The target is the single-stranded DNA binding protein Ssb-like OB fold domain-containing protein.

Target sequence: MLSEVLSLAKINELKIGMRNVSLRAKIVELPEPRSVKTKLGYKTQVATATVEDESGKIKLTLWGKQMQKIGEGDTVEIRGGYLTEFRGELQLNVAREGEIKAIR

Starting binder, the first template: NRYLRRLARRLIRTFRPLLRTAQFLLRNGIISPRTAVRILRRYIRRALRRLSGSEEVKDEFEEAIGETARDFEELVEAIEAEEEQ

All structures and changes in binding described here are predicted, not measured.

## Candidate 1

Binder Glu74 hydrogen-bonds to target Tyr82, while Ile79, also in the binder's third helix, makes no lasting contact. How would binding shift with Glu74 to Val and Ile79 to Phe?

Result: It would probably strengthen, and this becomes the template. Val74 rests against target Thr84 and Asn93, binder Asp71 now bonds to Tyr82, and Phe79 stays off the interface. Valine's nonpolar packing may help, but neither substitution is tested alone.

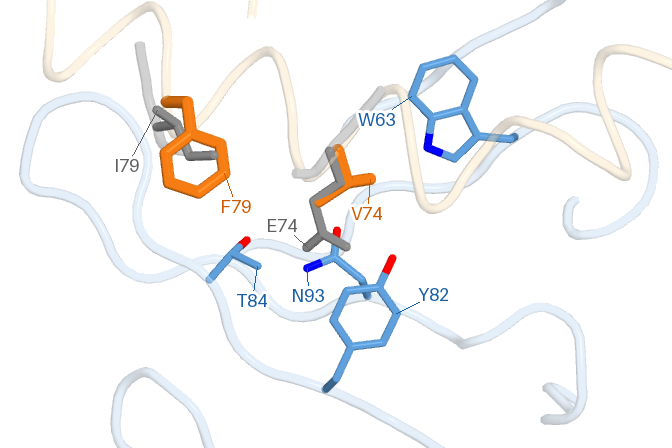
Glu74 to Val and Ile79 to Phe, old side chains gray and new orange, with target Trp63, Tyr82, Thr84 and Asn93 blue. In every panel, a dashed line is a polar contact in that particular model; the discussion ignores those that don't recur across predictions.

## Candidate 2

Binder Arg70 lies against target Trp63 and Gln66. Would Arg70 to Glu keep, gain or lose binding?

Result: It is likely to lose heavily, and no reliable bound arrangement emerges. A carboxylate may be a poor partner for tryptophan's electron-rich face.

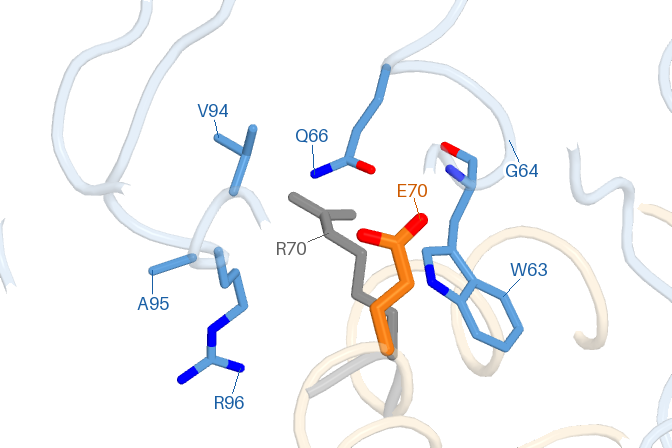
Arg70 to Glu, overlaid on the template's pose, with target Trp63, Gln66 and Arg96.

## Candidate 3

Binder Glu62 contacts target Tyr42 and hydrogen-bonds to Lys43's backbone; binder Asp71 bonds to target Tyr82 and Arg96's backbone. True or false: Glu62 to Ile with Asp71 to Leu would cost binding?

Result: True, the predicted loss is large, with no dependable complex. Neither hydrocarbon side chain can supply those hydrogen bonds, though the two effects cannot be separated.

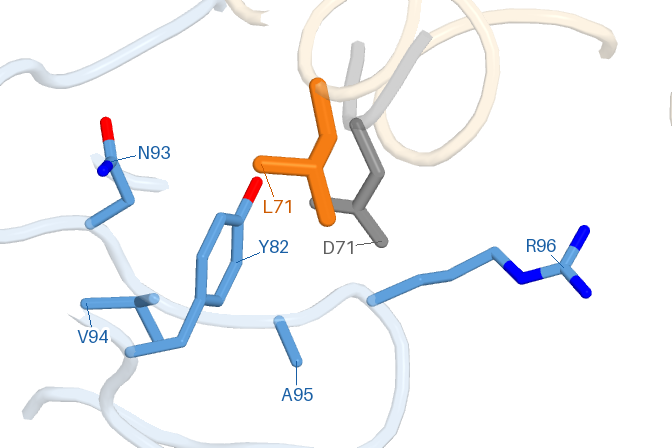
Asp71 to Leu, overlaid on the template's pose, with target Tyr82 and Arg96.

## Candidate 4

Binder Glu73 hydrogen-bonds to target Thr38 and Tyr42 and touches target Leu40 and Trp63. How does Glu73 to Asp compare with the template?

Result: It probably matches the template, which stays. The shorter acid gives up the Thr38 bond and Leu40 contact, suggesting both are dispensable.

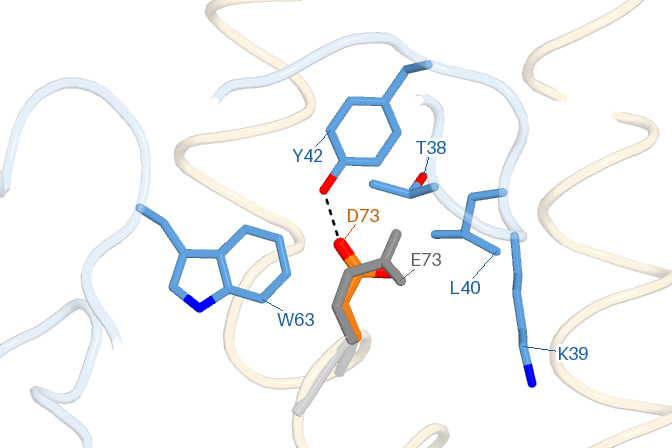
Glu73 to Asp, with target Thr38, Leu40, Tyr42 and Trp63.

## Candidate 5

Binder Glu73 bonds to target Thr38 and Tyr42, and binder Glu77 leans on target Phe86. What would Glu73 to Lys with Glu77 to Ser do to binding?

Result: It would likely weaken sharply, leaving the binder's placement uncertain. A positive charge near target Lys39 may be unwelcome, but the serine could also contribute.

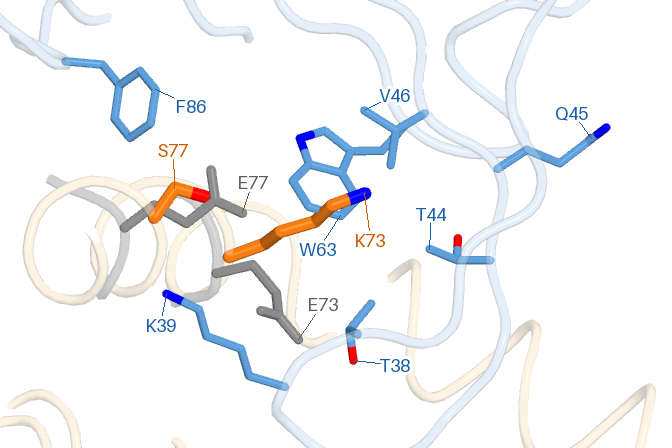
Glu73 to Lys and Glu77 to Ser, overlaid on the template's pose, with target Thr38, Lys39 and Phe86.

## Candidate 6

Binder Asp71 bonds to target Tyr82 and Arg96 but sits near the target's similarly charged Glu97. Should we expect Asp71 to Trp to keep, gain or lose binding?

Result: A large loss is expected, with no convincing complex. Lost hydrogen bonds and added bulk probably outweigh any relief from repulsion.

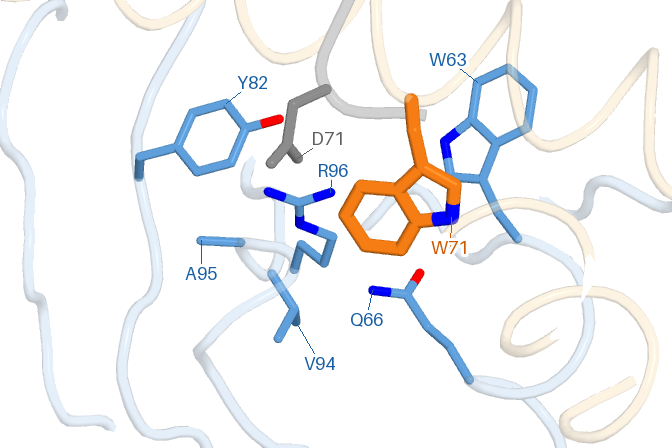
Asp71 to Trp, overlaid on the template's pose, with target Trp63, Tyr82 and Arg96.

## Candidate 7

Binder Arg70 contacts target Trp63 and Gln66. True or false: Arg70 to Lys would cost binding?

Result: False; predicted binding holds, and the template is unchanged. Lysine keeps both contacts and reaches target Arg96, apparently replacing one long cation with another at little cost.

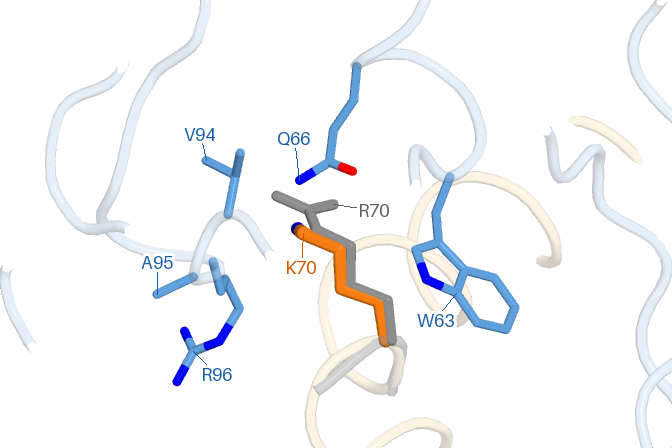
Arg70 to Lys, with target Trp63, Gln66 and Arg96.

## Candidate 8

Binder Glu62 and Ala69 both touch target Tyr42, and Glu62 bonds to target Lys43's backbone. How does Glu62 to Gly with Ala69 to Asp fare against the template?

Result: It probably falls far short, and no trustworthy placement is found. Glycine removes a bonding side chain and may loosen the helix, while aspartate brings charge beside an aromatic ring. Either could be responsible.

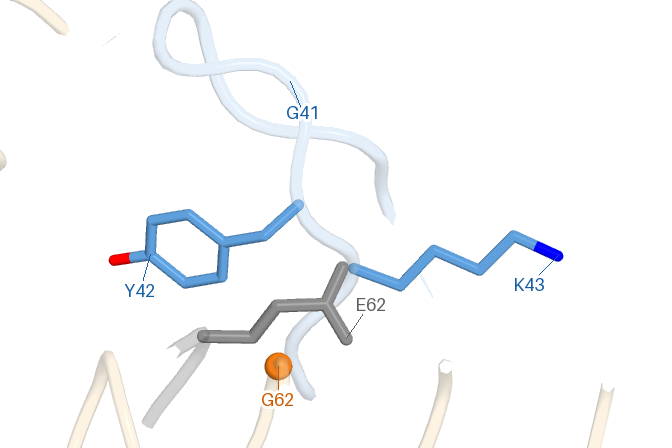
Glu62 to Gly, with target Gly41, Tyr42 and Lys43.

## Candidate 9

Binder Thr68 only grazes Arg96 in a target loop. How would binding shift with Thr68 to Glu?

Result: It would probably strengthen, and Glu68 joins the template. The longer, acidic side chain forms a salt bridge with Arg96, which seemingly outweighs binder Glu77 leaving target Phe86.

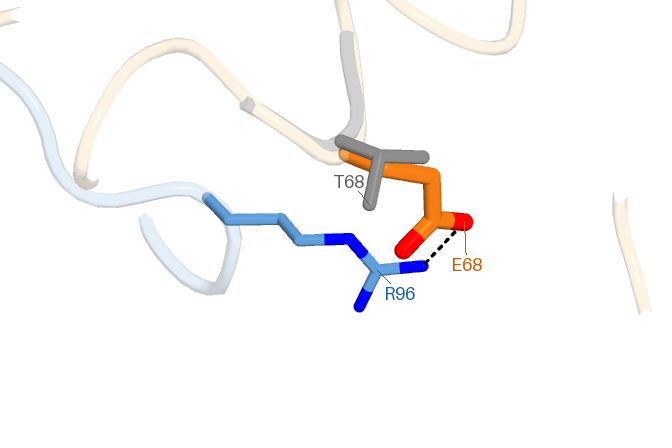
Thr68 to Glu, with target Arg96.

## Candidate 10

Binder Ala69 sits against Tyr42 on a target strand. Is Ala69 to Arg likely to keep, gain or lose binding?

Result: It is likely to lose a great deal, with no reliable complex. The space beside Tyr42 probably suits a small, uncharged residue, which also fits candidate 8.

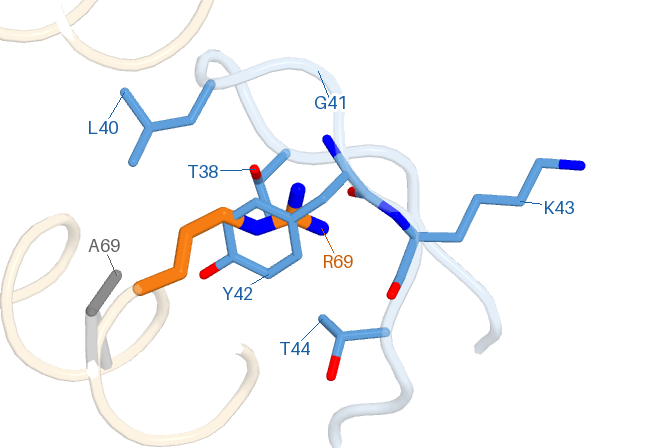
Ala69 to Arg, overlaid on the template's pose, with target Thr38, Tyr42 and Thr44.

## Candidate 11

Binder Arg70 still rests on target Trp63 and Gln66. True or false: Arg70 to His would cost binding?

Result: False; predicted binding improves, and His70 enters the template. It packs against target Trp63 and Arg96 and hydrogen-bonds to Gln66 and Val94's backbone, while binder Val74 also reaches Trp63. A compact ring that both packs and bonds appears to fit better than a flexible cation.

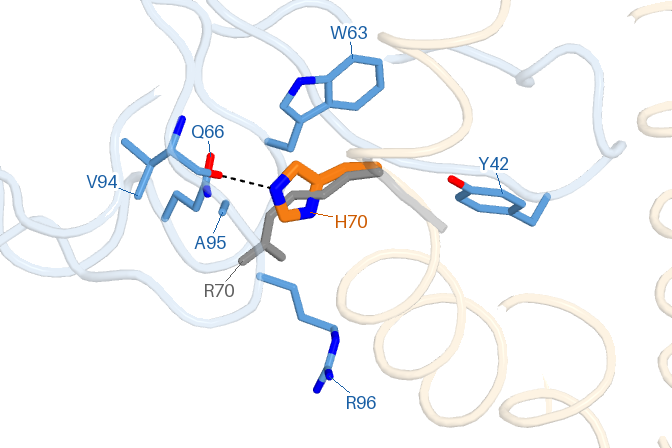
Arg70 to His, with target Trp63, Gln66, Val94 and Arg96.

## Candidate 12

Binder Glu62 engages target Tyr42 and Lys43, whereas binder Ala78 has no stable target partner. How does Glu62 to Leu with Ala78 to Tyr compare with the template?

Result: It probably performs far worse. Leu62 merely brushes Tyr42, Tyr78 finds no partner, and binder Val37 and Ile44 lose contact with target Leu40 and Tyr42, respectively. Every candidate replacing Glu62 suffers, implicating its hydrogen bond, although each carries a second substitution.

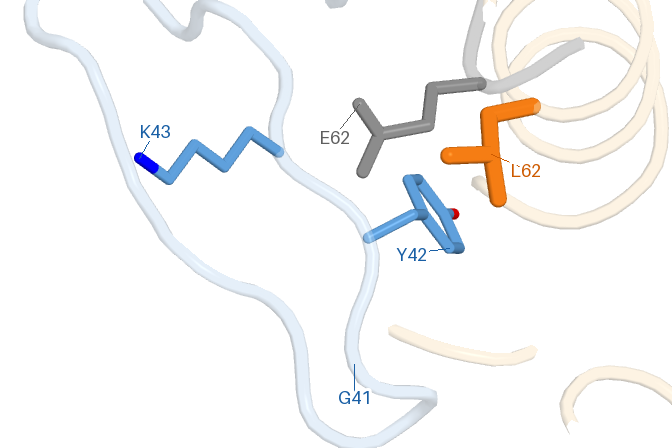
Glu62 to Leu, with target Gly41, Tyr42 and Lys43.

## Candidate 13

Binder Glu73 bonds to target Thr38 and Tyr42 and touches Trp63. How would binding respond to Glu73 to Met?

Result: It would probably not shift, so Glu73 stays. Methionine loses the hydrogen bonds but still lies against Thr38 and Trp63. Packing may suffice here, or new bonds from binder Glu67 and Glu77 to target Arg96 and Lys39 may compensate.

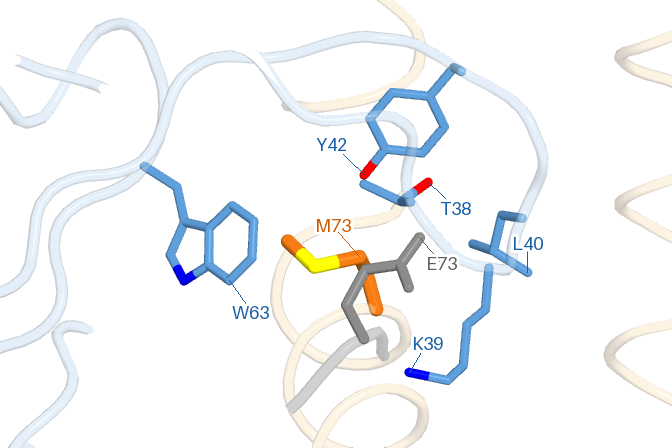
Glu73 to Met, with target Thr38, Tyr42 and Trp63.

## Candidate 14

Binder Val74 nestles among target Trp63, Tyr82, Thr84 and Asn93. Would Val74 to Phe keep, gain or lose binding?

Result: A large loss is likely. Phenylalanine only skims Tyr82, and binder Asp71 parts from target Ala95. The ring is presumably too big for the space valine fills.

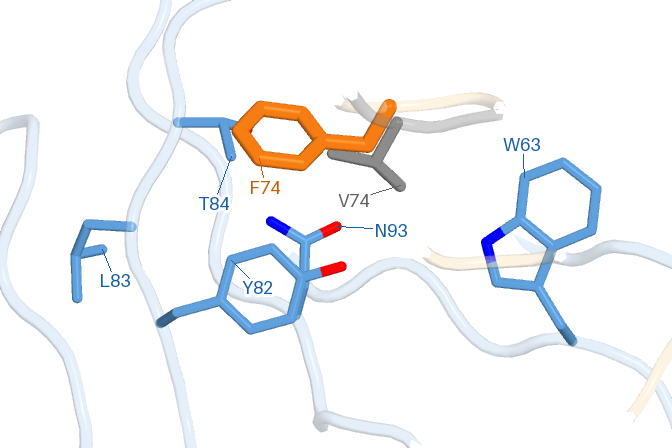
Val74 to Phe, with target Trp63, Tyr82, Thr84 and Asn93.

## Candidate 15

Binder Gly66 scarcely reaches target Tyr42, while binder Glu73 bonds to both Tyr42 and target Thr38. True or false: Gly66 to Ala with Glu73 to Asp would cost binding?

Result: True, predicted binding falls. Ala66 packs against Tyr42, Asp73 drops the Thr38 bond, and binder Val74 leaves target Tyr82. Since Asp73 alone is tolerated in an earlier template, the added methyl may nudge the helix, though it is never tested alone.

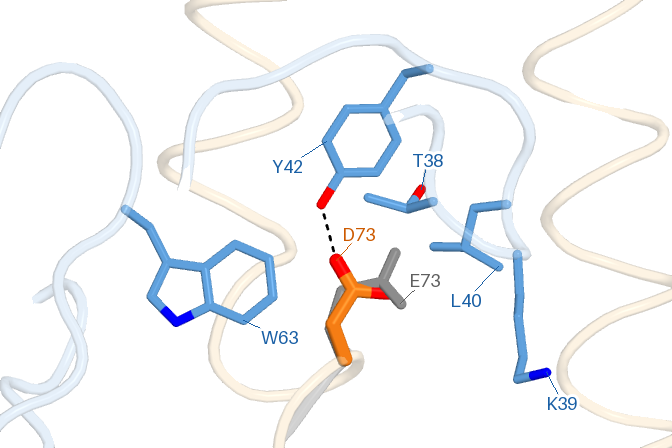
Glu73 to Asp, with target Thr38, Tyr42 and Trp63.

## Candidate 16

Binder Glu63 and Glu67 both form salt bridges with target Lys65. How does Glu63 to Ala with Glu67 to Lys fare against the template?

Result: It probably underperforms. Ala63 makes no lasting contact, and Lys67 only brushes target Arg96. Losing the bridges is a plausible cause, with each substitution's share unknown.

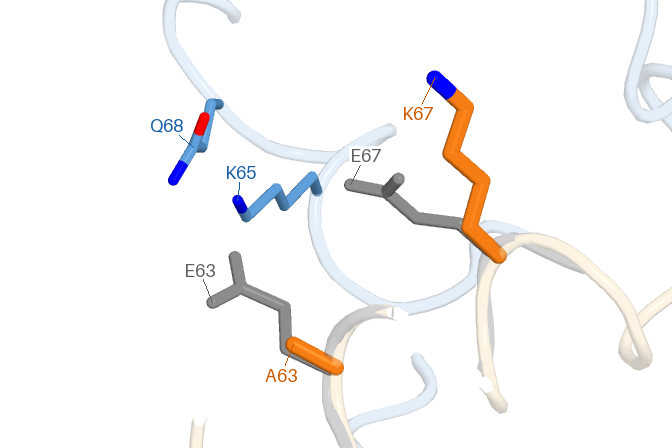
Glu63 to Ala and Glu67 to Lys, with target Lys65 and Gln68.

## What the target favors

The best design is candidate 11, carrying Thr68 to Glu, Arg70 to His, Glu74 to Val and Ile79 to Phe. Its predicted binding is far better than the starting binder's.

Final sequence: NRYLRRLARRLIRTFRPLLRTAQFLLRNGIISPRTAVRILRRYIRRALRRLSGSEEVKDEFEEAIGEEAHDFEVLVEAFEAEEEQ

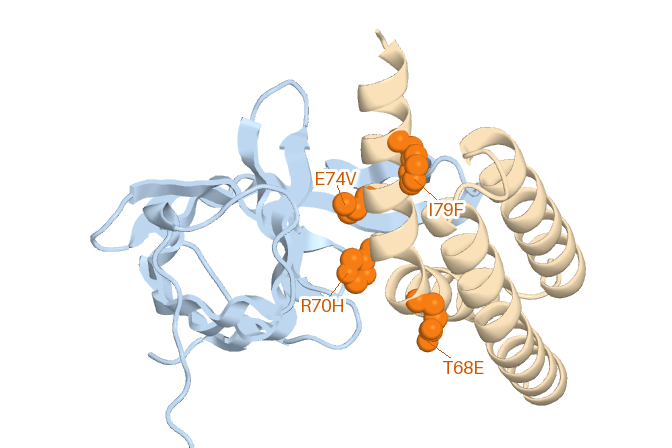
The final complex, target pale blue and binder pale orange, with substituted side chains as orange spheres.

The modelled interface rests mainly on the binder's third helix, supported by its second helix against target Lys39, Leu40 and Tyr42. The predictions favor binder acids with specific partners: Glu62 for target Lys43's backbone, Glu63 and Glu67 for target Lys65, Glu68 for target Arg96, and Asp71 for target Tyr82 and Arg96's backbone. Around target Trp63, they favor histidine at binder position 70 and a compact valine at 74, while 73 accepts glutamate, aspartate or methionine. Beside target Tyr42, they favor keeping binder Ala69 and, less certainly, Gly66.

They disfavor bulk at binder positions 69, 71 and 74 and glutamate at 70. Paired substitutions also suggest avoiding lysine at 67 or 73.